Biochemist: The target is a helix-turn-helix domain-containing protein from Desulfovibrio, with this sequence: MEIAFPEAYARILEATGCDGQADLAQELGIPQALISDSRRRGEIRAEILLALLEQFAFAPHWICTGEGQRHFNALDQLQKINGYLKEKLENARSRFVSTQAHEGGSNE

The starting minibinder, 75 residues long, is: SEEELREDVAEMLGDLKDEAEEQVEIFIELYEAHLAEAAEAEEGELSLSPEEAQDVRDKIALNRFILDVIRRKKQ

Computed backbone of the complex, before any changes:
Amino acid sequence: MEIAFPEAYARILEATGCDGQADLAQELGIPQALISDSRRRGEIRAEILLALLEQFAFAPHWICTGEGQRHFNALDQLQKINGYLKEKLENARSRFVSTQAHEGGSNE
Amino acid sequence: SEEELREDVAEMLGDLKDEAEEQVEIFIELYEAHLAEAAEAEEGELSLSPEEAQDVRDKIALNRFILDVIRRKKQ
Repeated sequence: MEIAFPEAYARILEATGCDGQADLAQELGIPQALISDSRRRGEIRAEILLALLEQFAFAPHWICTGEGQRHFNALDQLQKINGYLKEKLENARSRFVSTQAHEGGSNE
Repeated sequence: SEEELREDVAEMLGDLKDEAEEQVEIFIELYEAHLAEAAEAEEGELSLSPEEAQDVRDKIALNRFILDVIRRKKQ
């Protein structure tokens, strides 16, 4: 995807309400070095796009180009489904481990 | 059971299945790109620990499961 990086960076600052690189890094919870690297390379790293998507629901295409839908509409539901699945897998794994440790594998 | 989980995911998606498909595909693409970028960094602030990398891989697997559920319902 071709990116007009200076415009994309300005769009990120405006959309997040940040005043600059240090403010943005703190807001997104990412290293300032990651933002510095992206600016030097003229490309937005995937970790930055993920942070924007996960925390603000900003669509990566919109961030990169200014075009299209600004937000993911299904983000909240997808995050709930991911949490549900993770919980089910952890409970199944925990039950298996507990059974093996408790009575020497009494549960089959 | 796996089929029970698939039914639950389908129910939770509800009317959002079509919109969610594209968004799930983008999440997978970004998580995969993140792993590639971190591997390129090798070490330092921009790399991922083995544990962090595994967390990203787990997210990819969960999103692929969701995507599979969506795509099965379209058949």

Where do they meet?

Structural biologist: The binder's second helix lies along target Leu50, Leu53 and Phe72, while its first and third helices meet target Ile81 and Leu85. A binder loop reaches target Ala33, Leu34 and Asp37. Every structure and outcome here comes from prediction, not measurement.

Biochemist: The opening round combines M12Q, E37K and L46I. Binder Met12 lies against target Lys80, Ile81 and Tyr84, Glu37 forms a salt bridge with target Arg45, and Leu46 touches target Ala33, Leu34 and Asp37. What happens?

Structural biologist: It scores below the starting design, which remains the incumbent. Of those three partners, Gln12 keeps only Ile81. Lys37 loses the salt bridge and puts like charges together, and Ile46 loses Asp37. Any of these could contribute.

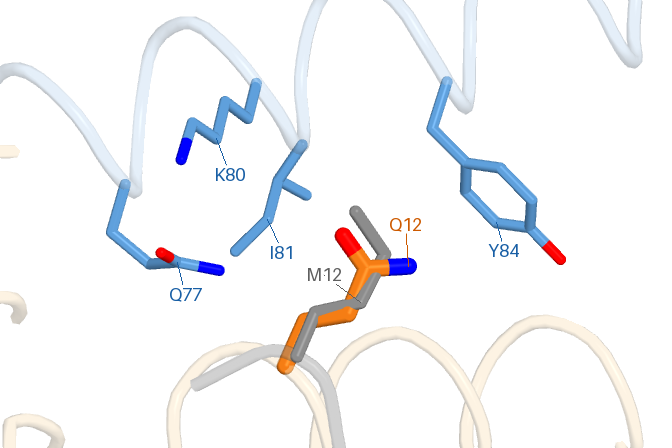
M12Q near target Gln77, Lys80, Ile81 and Tyr84, with the old side chain gray, the new one orange and target residues blue. Here and below, any dashes link polar atoms that lie close in one sampled model; the text follows the consensus of the predictions, so the two can differ.

Biochemist: What about L16N, I26F and Y31L? Binder Leu16 rests on target Ala74 and Gln77, Ile26 on target Pro60 and Phe72, and Tyr31 on target Leu50, with a hydrogen bond to target Glu54.

Structural biologist: The combination ranks far lower and is dropped. Asn16 trades its packing for a hydrogen bond to Gln77, Phe26 loses Pro60, and Leu31 has no hydroxyl for Glu54. Binder Phe27 also loses target Phe72 and Leu75. Thinner packing is a plausible cause, though no single edit can be blamed.

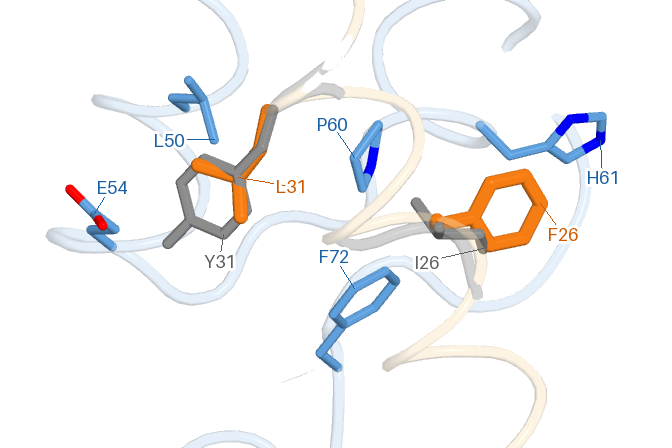
I26F and Y31L near target Leu50, Glu54, Pro60 and Phe72.

Biochemist: Next is Q23V. In helix 2, binder Gln23 touches target Phe72 and Ala74 and hydrogen-bonds to the Ala74 backbone.

Structural biologist: Valine is predicted to strengthen binding, and this becomes the incumbent. Val23 gives up the hydrogen bond but sits against Phe72 and target Leu78, while binder Glu19 rearranges its polar contacts. These nonpolar surroundings probably suit a hydrocarbon better than an amide, which is costly to strip of water.

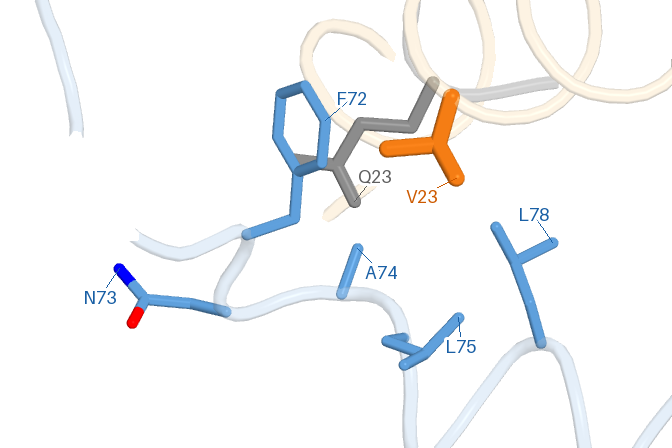
Q23V among target Phe72, Ala74 and Leu78.

Biochemist: Then come K17I, V23L and L62I. Binder Lys17 has no lasting target contact, Val23 has those two partners, and Leu62, in helix 3, meets target Leu85 and Lys86.

Structural biologist: This ranks higher, and all three edits enter the incumbent. Leu23 reaches target Leu53, Phe72, Ala74, Leu75 and Leu78. Ile62 adds target Asn82, binder Asp58 gains a salt bridge to target Arg93, and Ile17 stays off the target. Fuller packing by the longer leucine is an appealing explanation, but its share isn't isolated.

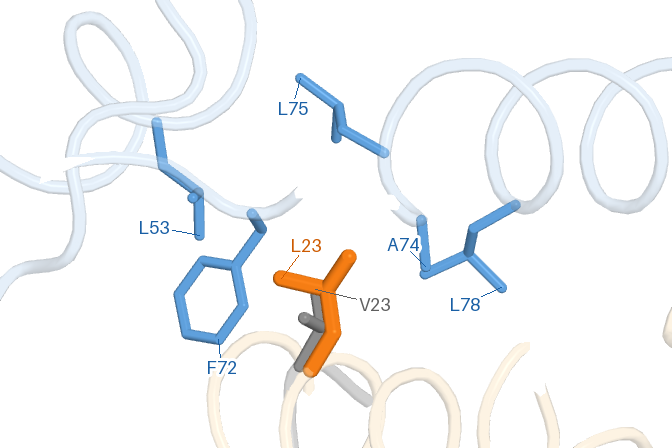
V23L among target Leu53, Phe72, Ala74, Leu75 and Leu78.

Biochemist: How about L23Q, L46A and K73M? Binder Leu23 fills that pocket, Leu46 now touches target Leu34 and Asp37, and binder Lys73 has no regular partner on the target.

Structural biologist: They are predicted to destabilize the complex greatly, so the incumbent stays. Gln23 holds only target Phe72 and a hydrogen bond to the Ala74 backbone, while Ala46 and Met73 make no persistent contact. The binder shifts, and helix 1 loses some contacts. Glutamine's earlier showing makes position 23 a suspect, though the other edits may contribute.

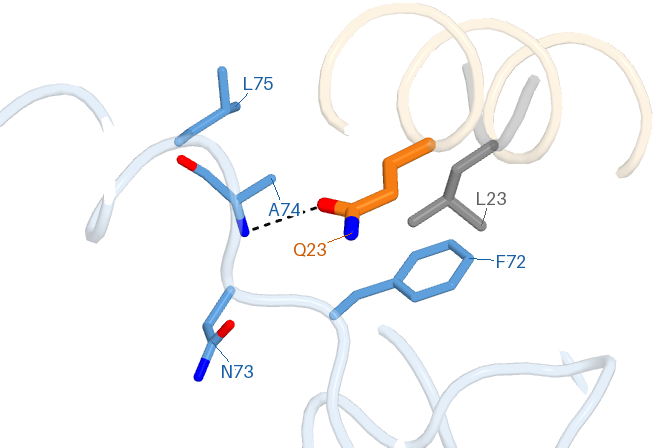
L23Q near target Phe72, Ala74 and Leu75, with the old binder overlaid on the new pose.

Biochemist: And I66F alone? Binder Ile66, in helix 3, nestles against target Leu78, Ile81 and Leu85.

Structural biologist: Phenylalanine scores below the incumbent and isn't kept. It retains Leu78 and Ile81 but loses Leu85. Both side chains are hydrophobic, so shape probably matters: a flat ring may fit these aliphatic neighbors less well than a compact, branched chain.

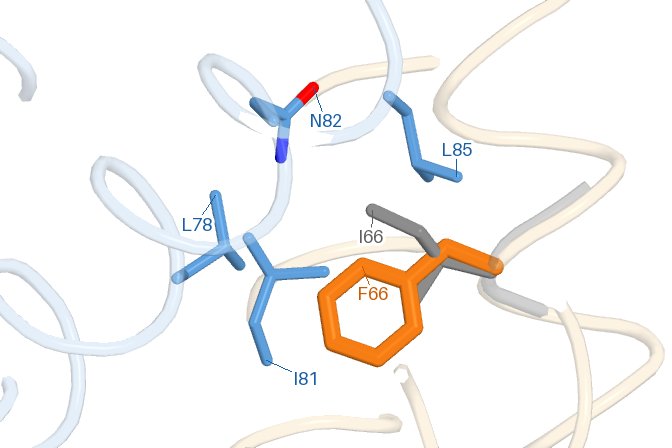
I66F beside target Leu78, Ile81 and Leu85.

Biochemist: In the binder's loop, Glu45 touches target Ala33. What does E45L do?

Structural biologist: It ranks about level, leaving the incumbent in place. Leu45 adds target Pro31, while binder Leu46 loses target Asp37. Extra hydrophobic contact seems to buy little here.

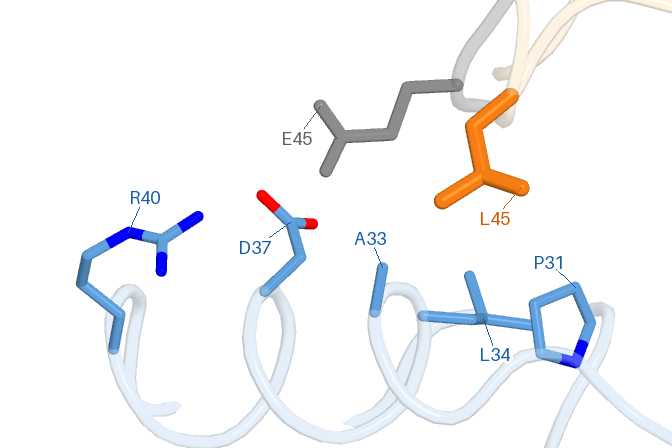
E45L near target Pro31, Ala33 and Asp37.

Biochemist: Binder Asp55, in helix 3, forms a salt bridge with target Lys86. How does D55E fare?

Structural biologist: Predicted binding is essentially unchanged, and aspartate stays. Glu55 keeps the charge but makes no consistent target contact. The bridge may be worth little, as is common where water competes for both charges.

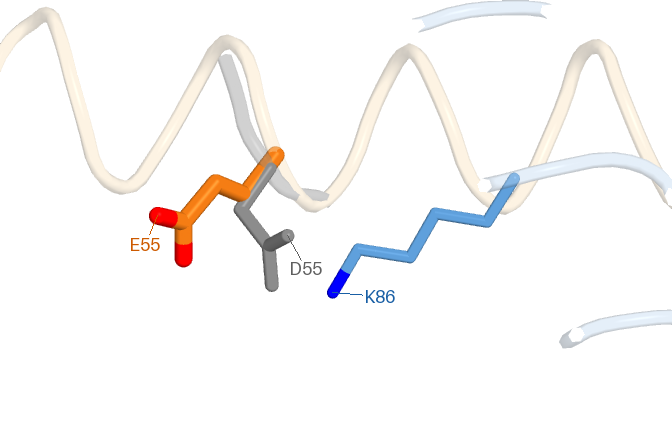
D55E near target Lys86.

Biochemist: D8E makes the same swap in helix 1, where binder Asp8 both packs against target Tyr84 and hydrogen-bonds to it.

Structural biologist: The two designs score alike, so the incumbent holds. Glu8 loses the packing but preserves the hydrogen bond, suggesting that either carboxylate can serve the tyrosine hydroxyl.

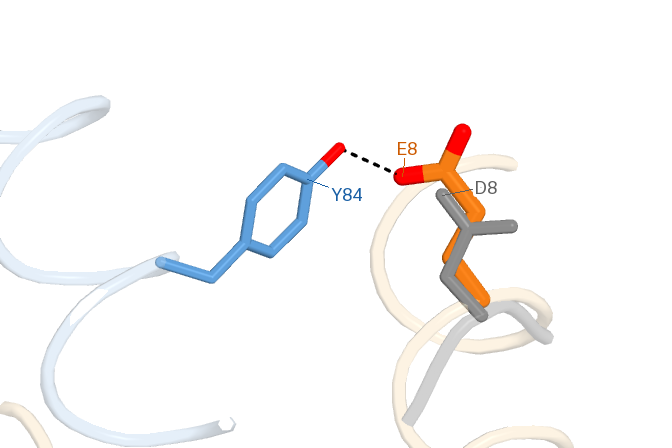
D8E beside target Tyr84.

Biochemist: Now take V24W, A33W and I66W. Binder Val24 contacts target Leu78, binder Ala33 only grazes target Ala46, and Ile66 meets target Leu78, Ile81 and Leu85.

Structural biologist: That is predicted to weaken binding sharply, and none is kept. Trp24 adds target Ile81 and a hydrogen bond to target Asn82. Trp33 reaches target Met1, Ala46 and Leu49. Trp66 loses Leu78 but gains Asn82 and a hydrogen bond to the Ile81 backbone. Meanwhile, binder Val9, Met12 and Leu16 each lose a contact. The bulky rings may disturb the surrounding fit, which would agree with I66F, but their effects can't be separated.

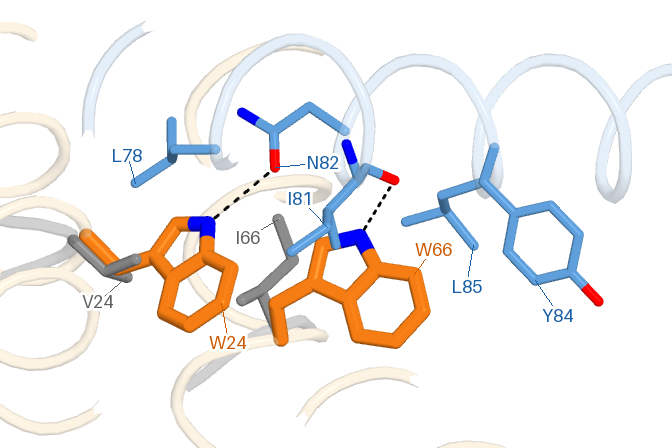
V24W and I66W near target Leu78, Ile81, Asn82 and Leu85.

Biochemist: What if E45G removes the binder side chain that touches target Ala33?

Structural biologist: The ranking hardly moves, and the incumbent is retained. Gly45 has no stable contact, but binder Leu46 picks up Ala33. The glutamate appears dispensable.

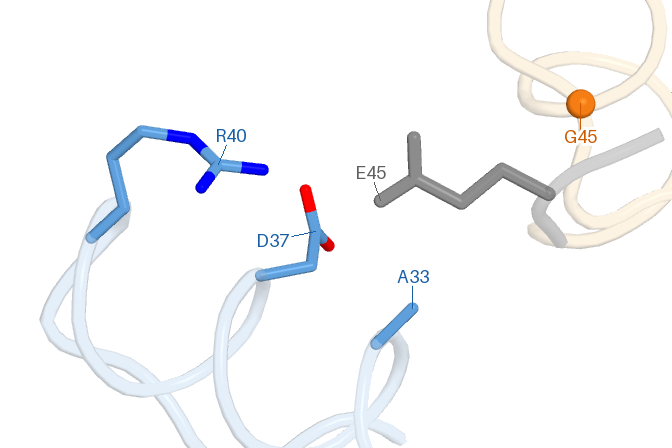
E45G near target Ala33, Asp37 and Arg40.

Biochemist: Binder Ile62 lies against target Asn82, Leu85 and Lys86. What comes of I62Q?

Structural biologist: It scores on a par with the incumbent, which stays. Gln62 loses Leu85, keeps Lys86 and hydrogen-bonds to both the side chain and backbone of Asn82, while binder Asn63 loses its own bond to Asn82. Polar contacts may offset lost packing on this mixed surface.

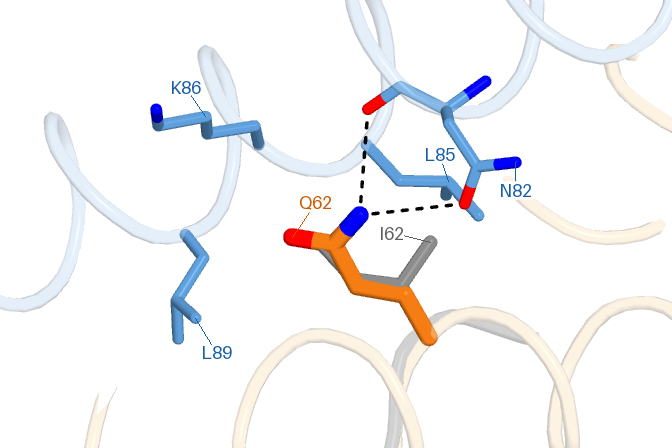
I62Q beside target Asn82, Leu85 and Lys86.

Biochemist: Consider F27V, E37Y and I62W. Binder Phe27 spans target Leu50, Leu53, Glu54, Leu75 and Leu78. Glu37 pairs with target Arg45 and hydrogen-bonds to the backbone of target Ala46, and Ile62 sits as before.

Structural biologist: This falls far below the incumbent in rank and is discarded. Val27 merely brushes Leu50 and Leu53. Tyr37 leans on Arg45 without the salt bridge or backbone bond. Trp62 hydrogen-bonds to target Asn82 and touches target Leu85, Lys86 and Leu89. Emptying the ring's hydrophobic seat and removing the charge pair are both likely costs, though neither is tested alone.

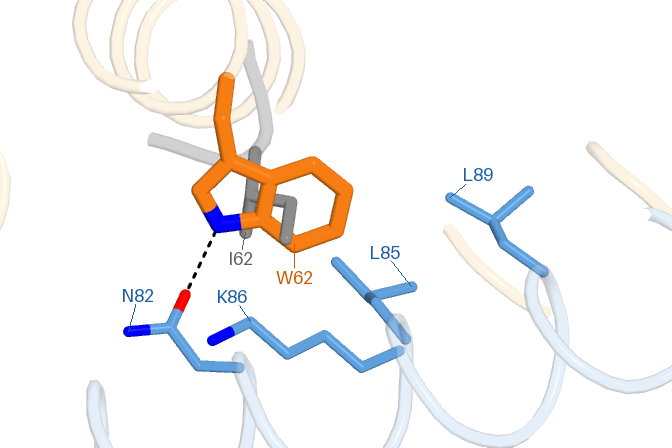
I62W near target Asn82, Leu85, Lys86 and Leu89.

Biochemist: And E45N, putting a shorter, neutral side chain where binder Glu45 meets target Ala33?

Structural biologist: It scores much the same and isn't adopted. Asn45 only skims target Pro31 and Ala33. With leucine and glycine also tolerated, this position seems to contribute little.

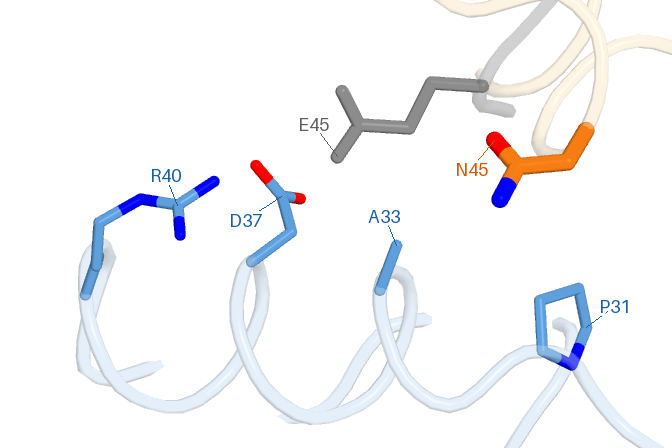
E45N near target Pro31 and Ala33.

Biochemist: D55V removes the charge that binder Asp55 offers target Lys86. What follows?

Structural biologist: Predicted stability is about the same, so the incumbent stands. Val55 has no sustained target contact. Two different replacements now lose this salt bridge without evident cost, which suggests it is optional.

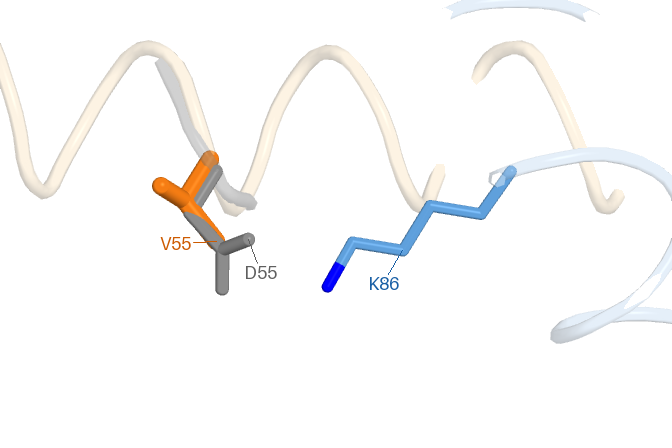
D55V near target Lys86.

Biochemist: What about L46M, where the binder's loop leucine touches target Leu34 and Asp37?

Structural biologist: It ranks alongside the incumbent and isn't taken up. Met46 exchanges both contacts for target Pro31, so the loop apparently doesn't depend on those particular partners.

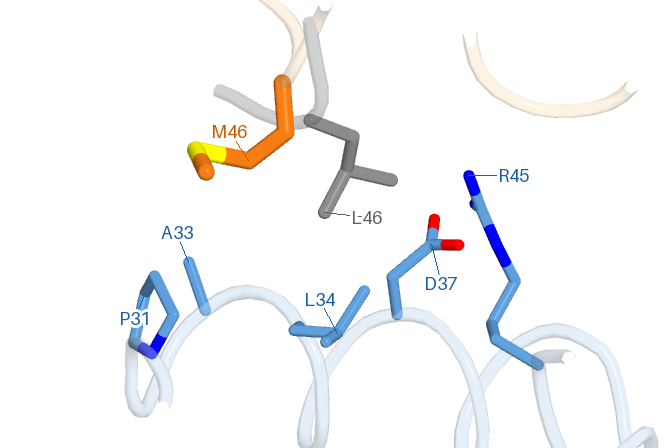
L46M near target Pro31, Leu34 and Asp37.

Biochemist: Which design comes out best overall?

Structural biologist: The incumbent from round four, which differs from the start by K17I, Q23L and L62I. It ranks far higher than the start, with a confidently predicted interface. Its sequence is: SEEELREDVAEMLGDLIDEAEELVEIFIELYEAHLAEAAEAEEGELSLSPEEAQDVRDKIAINRFILDVIRRKKQ

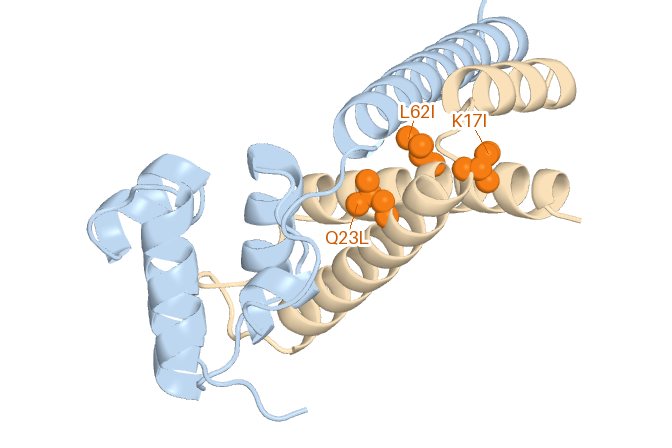
The final complex, with the target pale blue, the binder pale orange and side chains that differ from the start as orange spheres.

Biochemist: So what does this target want from a binder?

Structural biologist: The predictions favor well-fitted nonpolar side chains against target Leu50, Leu53, Phe72, Leu75, Leu78, Ile81 and Leu85. The clearest evidence is at binder position 23, where valine beats glutamine and the best design carries leucine, and at position 66, where isoleucine beats phenylalanine.

They also support keeping binder Phe27's ring, the packing of Met12, Leu16 and Ile26, Tyr31's hydrogen bond to target Glu54, and Glu37's negative charge facing target Arg45, although those residues change only in combinations. Binder positions 45 and 55 are permissive, while 8 accepts either acid, 46 leucine or methionine, and 62 isoleucine or glutamine.

The predictions argue against glutamine at binder position 23, an aromatic ring at 66, and loading the interface with tryptophans simply to add contacts.